Biochemist: The target is a DUF4926 domain-containing protein from Bacillus, possibly just one domain of it. What is the site like?

Structural biologist: It spans strands and loops, with both nonpolar and charged side chains. All structures here are computed, as are the effects on binding; nothing is measured.

Biochemist: The target sequence is: MKFEQYETVVLIEDDPTEDLKKGEVGTVVMIFTEPEEAYEVEFVDEEGKTKVQKAFLPEKLKKYL

The starting binder, a nanobody, is: DVQLVESGGGLVNPGGSLRLSCAASGRLLRFSTMGWFRQAPGKEREFVVAITSGGKTYDAVSLEGRFTISRDNAKNTVYLQINSLRPEDTAVYYCASSVGRIYDGELREETVNYWGQGTLVTVSS

Numbering is sequential along each chain, without an antibody scheme. What's the binding outcome of editing the binder's Thr52 to Gln in CDR2 and Ile102 to Gln in CDR3?

Structural biologist: A predicted reduction. Neither the start nor this variant can be placed confidently on the target, so contacts cannot explain it. The start remains the running best.

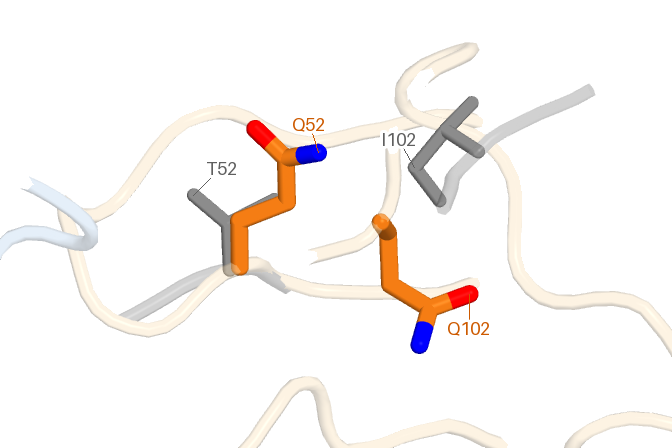
Thr52 to Gln and Ile102 to Gln, with old side chains gray, new ones orange, and no target residues (blue elsewhere) near enough to draw. Dashes in these pictures mark polar contacts in a single prediction; the text goes by what most predictions agree on, which may be fewer bonds.

Biochemist: With Arg27 to Lys in CDR1 and Tyr114 to Arg in CDR3, is binding tightened or loosened?

Structural biologist: Greatly tightened, by the look of the prediction. A defined pose emerges, with Arg114 lying against the target's Tyr64 and hydrogen-bonding to its Leu65 backbone. Arginine's long stem and polar tip suit that double role. Lys27 makes no lasting contact, though its contribution cannot be separated. Both edits enter the running best.

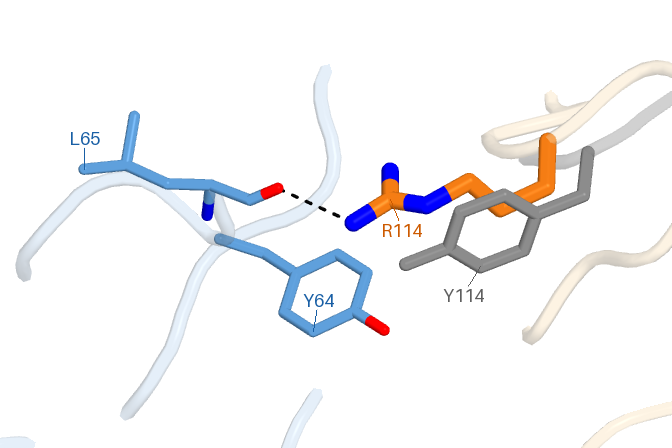
Tyr114 to Arg, with the target's Tyr64 and Leu65.

Biochemist: Do Arg101 to Asp and Ile102 to Tyr, both in CDR3, improve complementarity?

Structural biologist: No, modelled binding worsens sharply, and the pose becomes uncertain. In the running best, Arg101 forms a salt bridge with the target's Glu42, while Ile102 touches its Gly48 and pairs with it backbone to backbone. Aspartate probably repels Glu42, and tyrosine's bulk may add trouble.

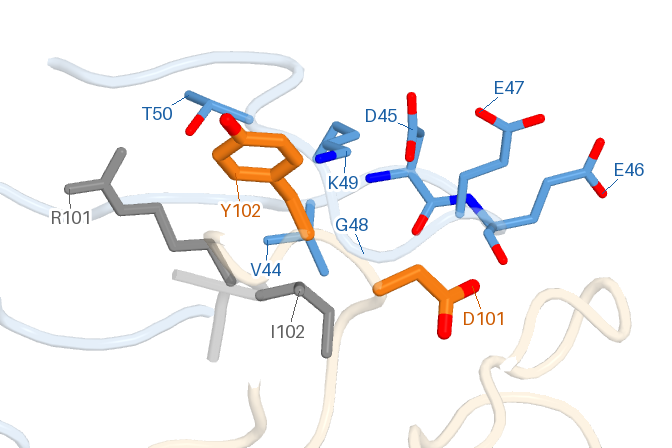
Arg101 to Asp and Ile102 to Tyr, overlaid on the earlier pose beside target residues Val44 to Thr50.

Biochemist: Is the effect on affinity of Phe31 to Leu in CDR1 and Asn113 to Ala in CDR3 positive, negative or null?

Structural biologist: Positive, as computed. Phe31 touches the target's Asp45 and Glu46, whereas Leu31 keeps only Glu46. Ala113 retains asparagine's contact with the target's Tyr64 and adds its Thr8, so a small nonpolar group may nestle better there. Both edits carry forward.

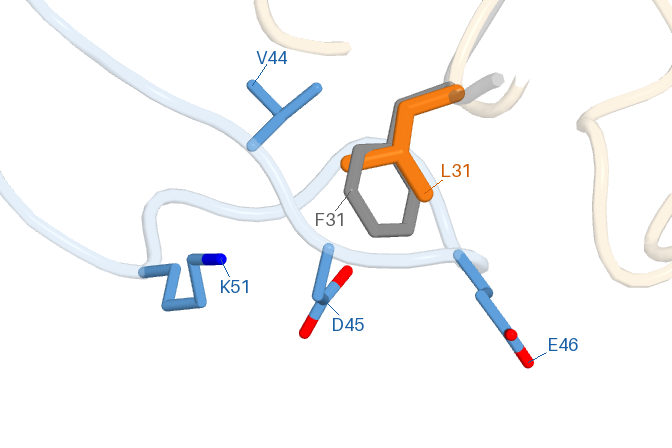
Phe31 to Leu, near the target's Val44, Asp45, Glu46 and Lys51.

Biochemist: Do Thr52 to Arg and Gly54 to His in CDR2 make a better or worse binder?

Structural biologist: A much worse one, in the prediction, with no reliable pose. Thr52 and the Gly54 backbone both hydrogen-bond to the target's Glu46 backbone, and Thr52 also rests on its Glu47. Positive charge looks attractive beside this acidic loop, but larger residues may prevent such a close approach.

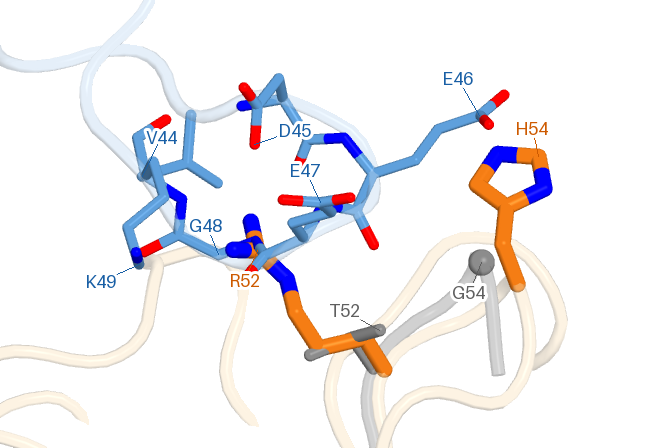
Thr52 to Arg and Gly54 to His, overlaid on the earlier pose beside target residues Val44 to Lys49.

Biochemist: What comes of Val99 to Gln in CDR3, with Arg114 to Met?

Structural biologist: A large predicted reduction. Val99 sits on the target's Val25 and Gly26, but the binder shifts and Gln99 only grazes the target's Thr17. Met114, lacking arginine's polar tip, holds neither of the previous partners. The binder's Leu29 and Leu31 lose contacts too.

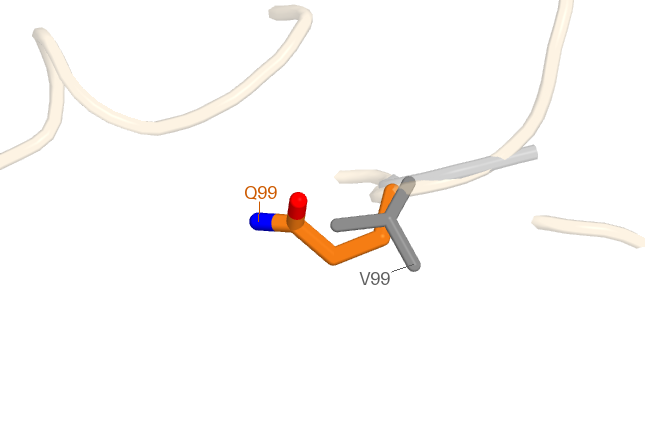
Val99 to Gln, with the old binder overlaid on the new pose and no target residue near enough to draw.

Biochemist: With Val99 to Ile and Arg101 to Glu, does binding tighten or loosen?

Structural biologist: It is predicted to loosen greatly, leaving no dependable pose. Isoleucine is a modest change over the target's Val25, so I suspect the charge reversal, which again sets an acid against the target's Glu42.

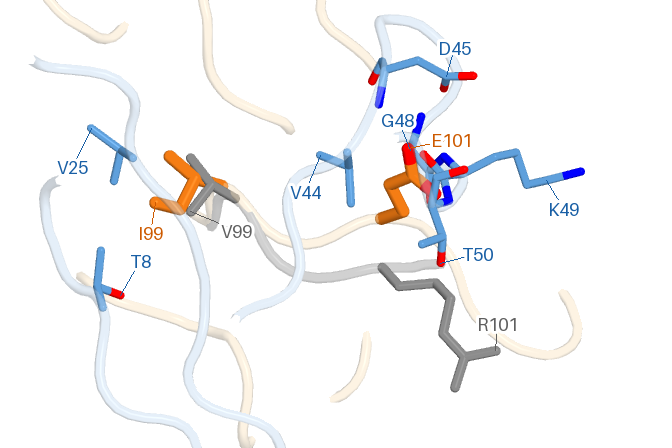
Val99 to Ile and Arg101 to Glu, overlaid on the earlier pose near target residues including Thr8, Val25 and Val44.

Biochemist: Do Val99 to Tyr and Thr111 to Val, both in CDR3, improve the fit?

Structural biologist: Yes, modelled binding improves. Tyr99 keeps the target's Val25, gives up Gly26, and reaches Tyr64 with both packing and a hydrogen bond. Val111 keeps threonine's contact with the target's Thr27 and adds Tyr6, plausibly helped by a methyl replacing the hydroxyl. Elsewhere, the binder's Leu31 leaves the target's Glu46, and its Lys56 no longer sits near the target's like-charged Lys49. This becomes the running best.

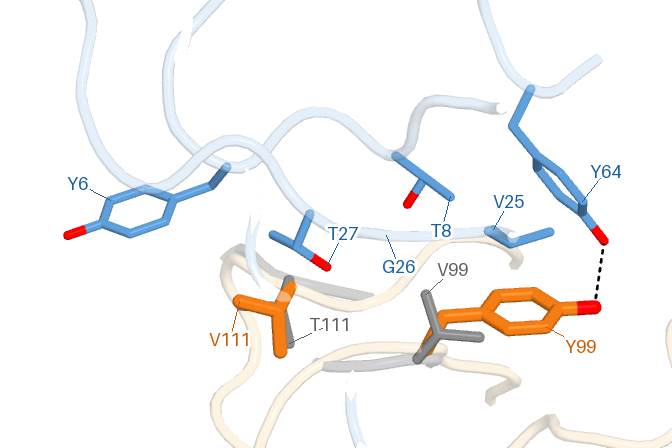
Val99 to Tyr and Thr111 to Val, with target residues including Tyr6, Val25, Thr27 and Tyr64.

Biochemist: How do Leu31 to Phe and Ser32 to Ala in CDR1 affect affinity?

Structural biologist: The computed effect is about null. Neither position touches the target consistently, before or after, suggesting that they now contribute little. The running best stays.

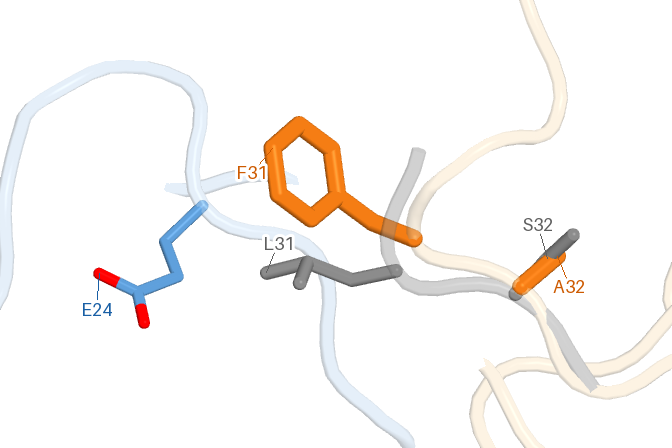
Leu31 to Phe and Ser32 to Ala, with the target's Glu24.

Biochemist: Is the binder better or worse with Thr52 to Ile and Tyr58 to Leu in CDR2?

Structural biologist: Worse, the prediction says. Ile52 still rests on the target's Glu47, but threonine's hydrogen bond to the Glu46 backbone goes, as does Tyr58's to the Glu47 backbone. The binder's Lys56 also loses its salt bridge with that glutamate. The two hydroxyls appear to help secure this loop.

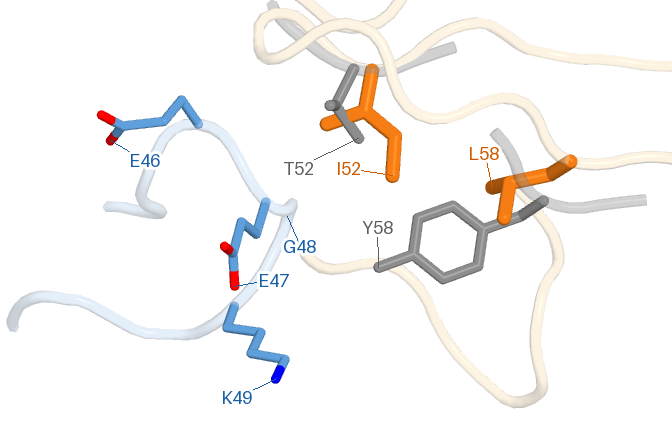
Thr52 to Ile and Tyr58 to Leu, beside target residues Glu46 to Lys49.

Biochemist: What's the outcome of Ile102 to Asn and Glu110 to Phe in CDR3?

Structural biologist: A large reduction in predicted binding, with the pose unresolved. Ile102 lies against the target's Gly48, and Glu110 against its Tyr6. Asparagine could in principle keep the backbone bond, so lost nonpolar packing or an ill-fitting phenylalanine may be responsible.

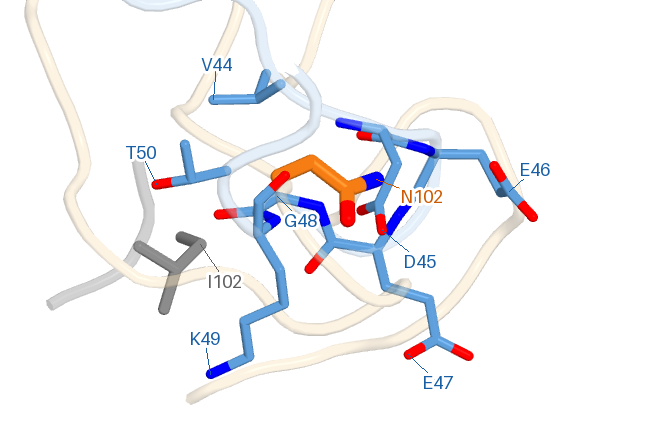
Ile102 to Asn, overlaid on the earlier pose beside target residues Val44 to Thr50.

Biochemist: Do Leu29 to Pro in CDR1 and Gly100 to Pro in CDR3 tighten or loosen binding?

Structural biologist: They loosen it greatly in the model, and no trustworthy pose remains. By now Leu29 has no steady contact, and Gly100 only brushes the target's Thr27 and Val44. Proline restricts the backbone, so altered loop shape is a likelier cause than lost contacts.

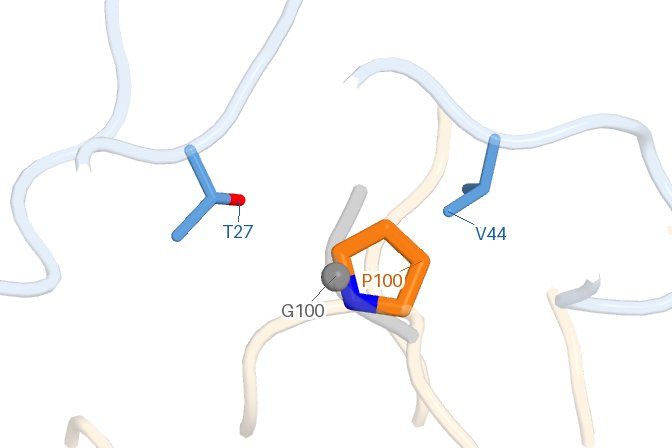
Gly100 to Pro, with the target's Thr27 and Val44.

Biochemist: Is complementarity improved by Tyr99 to Phe and Arg101 to Tyr?

Structural biologist: No, predicted binding falls steeply. Phe99 still covers the target's Val25 and Tyr64, and Tyr101 still touches its Glu42, but the hydrogen bond and salt bridge are gone. The binder's Val111 also leaves the target's Thr27. Packing alone seems insufficient.

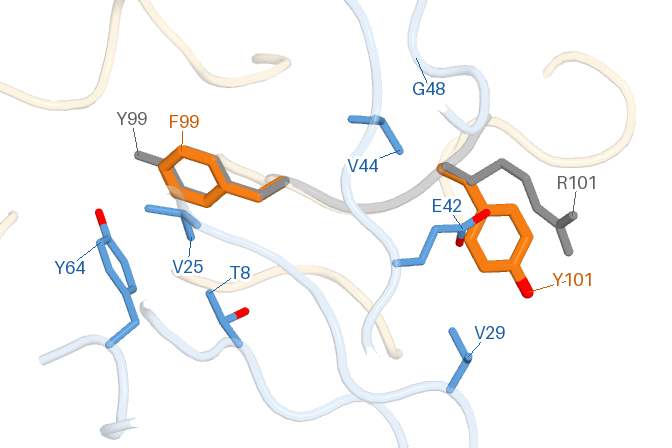
Tyr99 to Phe and Arg101 to Tyr, with target residues including Val25, Glu42 and Tyr64.

Biochemist: Is restoring Tyr99 to Val and Arg114 to Tyr positive, negative or null for affinity?

Structural biologist: Strongly negative, as modelled. Val99 keeps the target's Val25 but not Tyr64. Tyr114 touches that tyrosine without arginine's bond to the target's Leu65 backbone. The binder's Lys56 salt bridge and some Val111 and Ala113 packing also disappear, suggesting that these contacts support one another.

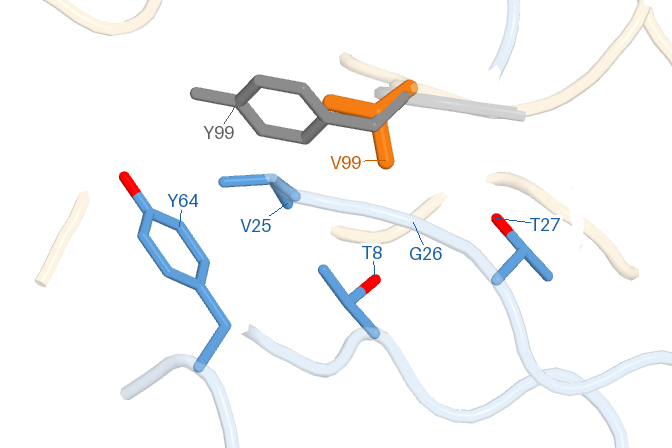
Tyr99 to Val, with target residues including Val25, Gly26 and Tyr64.

Biochemist: Do Tyr99 to Thr and Gly100 to Ser give a better or worse binder?

Structural biologist: A far worse one, by prediction, despite new contacts. Thr99 hydrogen-bonds to the target's Thr8 and Thr27, Ser100 to its Thr27 and Glu42, and the binder's Leu28 and Leu31 also engage. But position 99 abandons the target's Val25 and Tyr64, the binder's Lys56 loses its salt bridge, and its Ile102 and Val111 lose packing. The new bonds apparently cannot compensate.

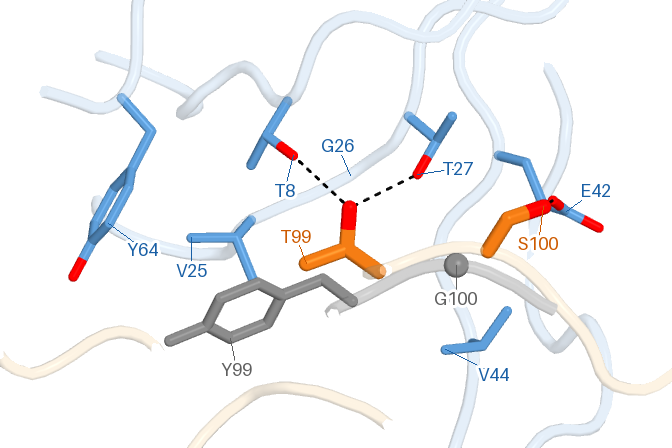
Tyr99 to Thr and Gly100 to Ser, with target residues including Thr8, Thr27, Glu42 and Tyr64.

Biochemist: What follows from Thr52 to Asn and Ile102 to Gly?

Structural biologist: A large predicted reduction, without a credible pose. Both positions hold the target's Glu46 to Gly48 stretch. Asparagine may not reproduce threonine's bonding geometry, while glycine removes a packing side chain and adds flexibility.

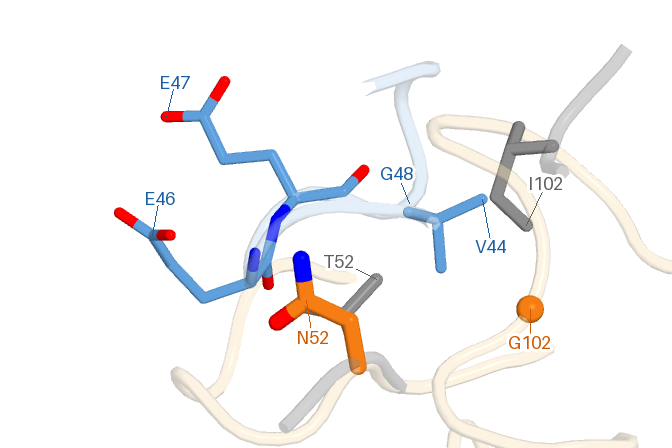
Ile102 to Gly and Thr52 to Asn, overlaid on the earlier pose near the target's Val44, Glu46, Glu47 and Gly48.

Biochemist: Which design is best overall?

Structural biologist: The one carrying Lys27, Leu31, Tyr99, Val111, Ala113 and Arg114. It is predicted to bind far better than the start, with a confidently modelled interface.

Its sequence is: DVQLVESGGGLVNPGGSLRLSCAASGKLLRLSTMGWFRQAPGKEREFVVAITSGGKTYDAVSLEGRFTISRDNAKNTVYLQINSLRPEDTAVYYCASSYGRIYDGELREEVVARWGQGTLVTVSS

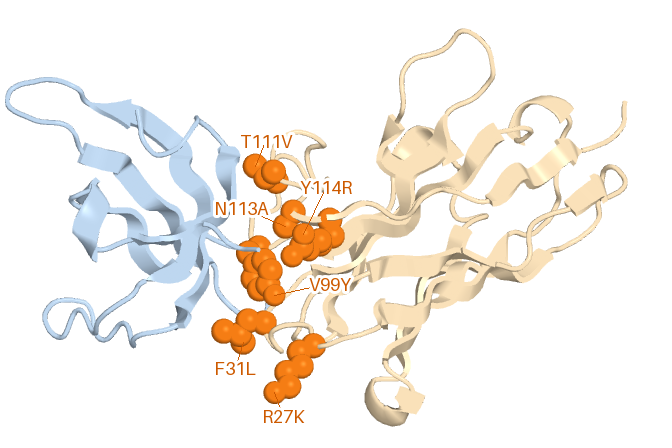
The final complex, with the target pale blue, the binder pale orange, and side chains differing from the start as orange spheres.

Biochemist: What does this target want from a binder?

Structural biologist: Edits came in pairs, so individual roles are inferred. Around the target's Tyr64, the predictions favor packing combined with hydrogen bonding, from tyrosine at binder position 99 and arginine at 114. They favor small nonpolar residues at 111 and 113, against the target's Tyr6, Thr27 and Thr8, and retaining the binder's Glu110 beside that same Tyr6.

They also favor positive charges at 101 and 56, facing the target's Glu42 and Glu47. The backbone of that acidic loop is held by the binder's Thr52, Gly54, Tyr58 and Ile102, so hydroxyls at 52 and 58, glycine at 54 and a branched nonpolar residue at 102 are worth keeping. The predictions argue against acids at 101, bulk at 52 and 54, proline at 29 and 100, and trading away these polar anchors for packing alone.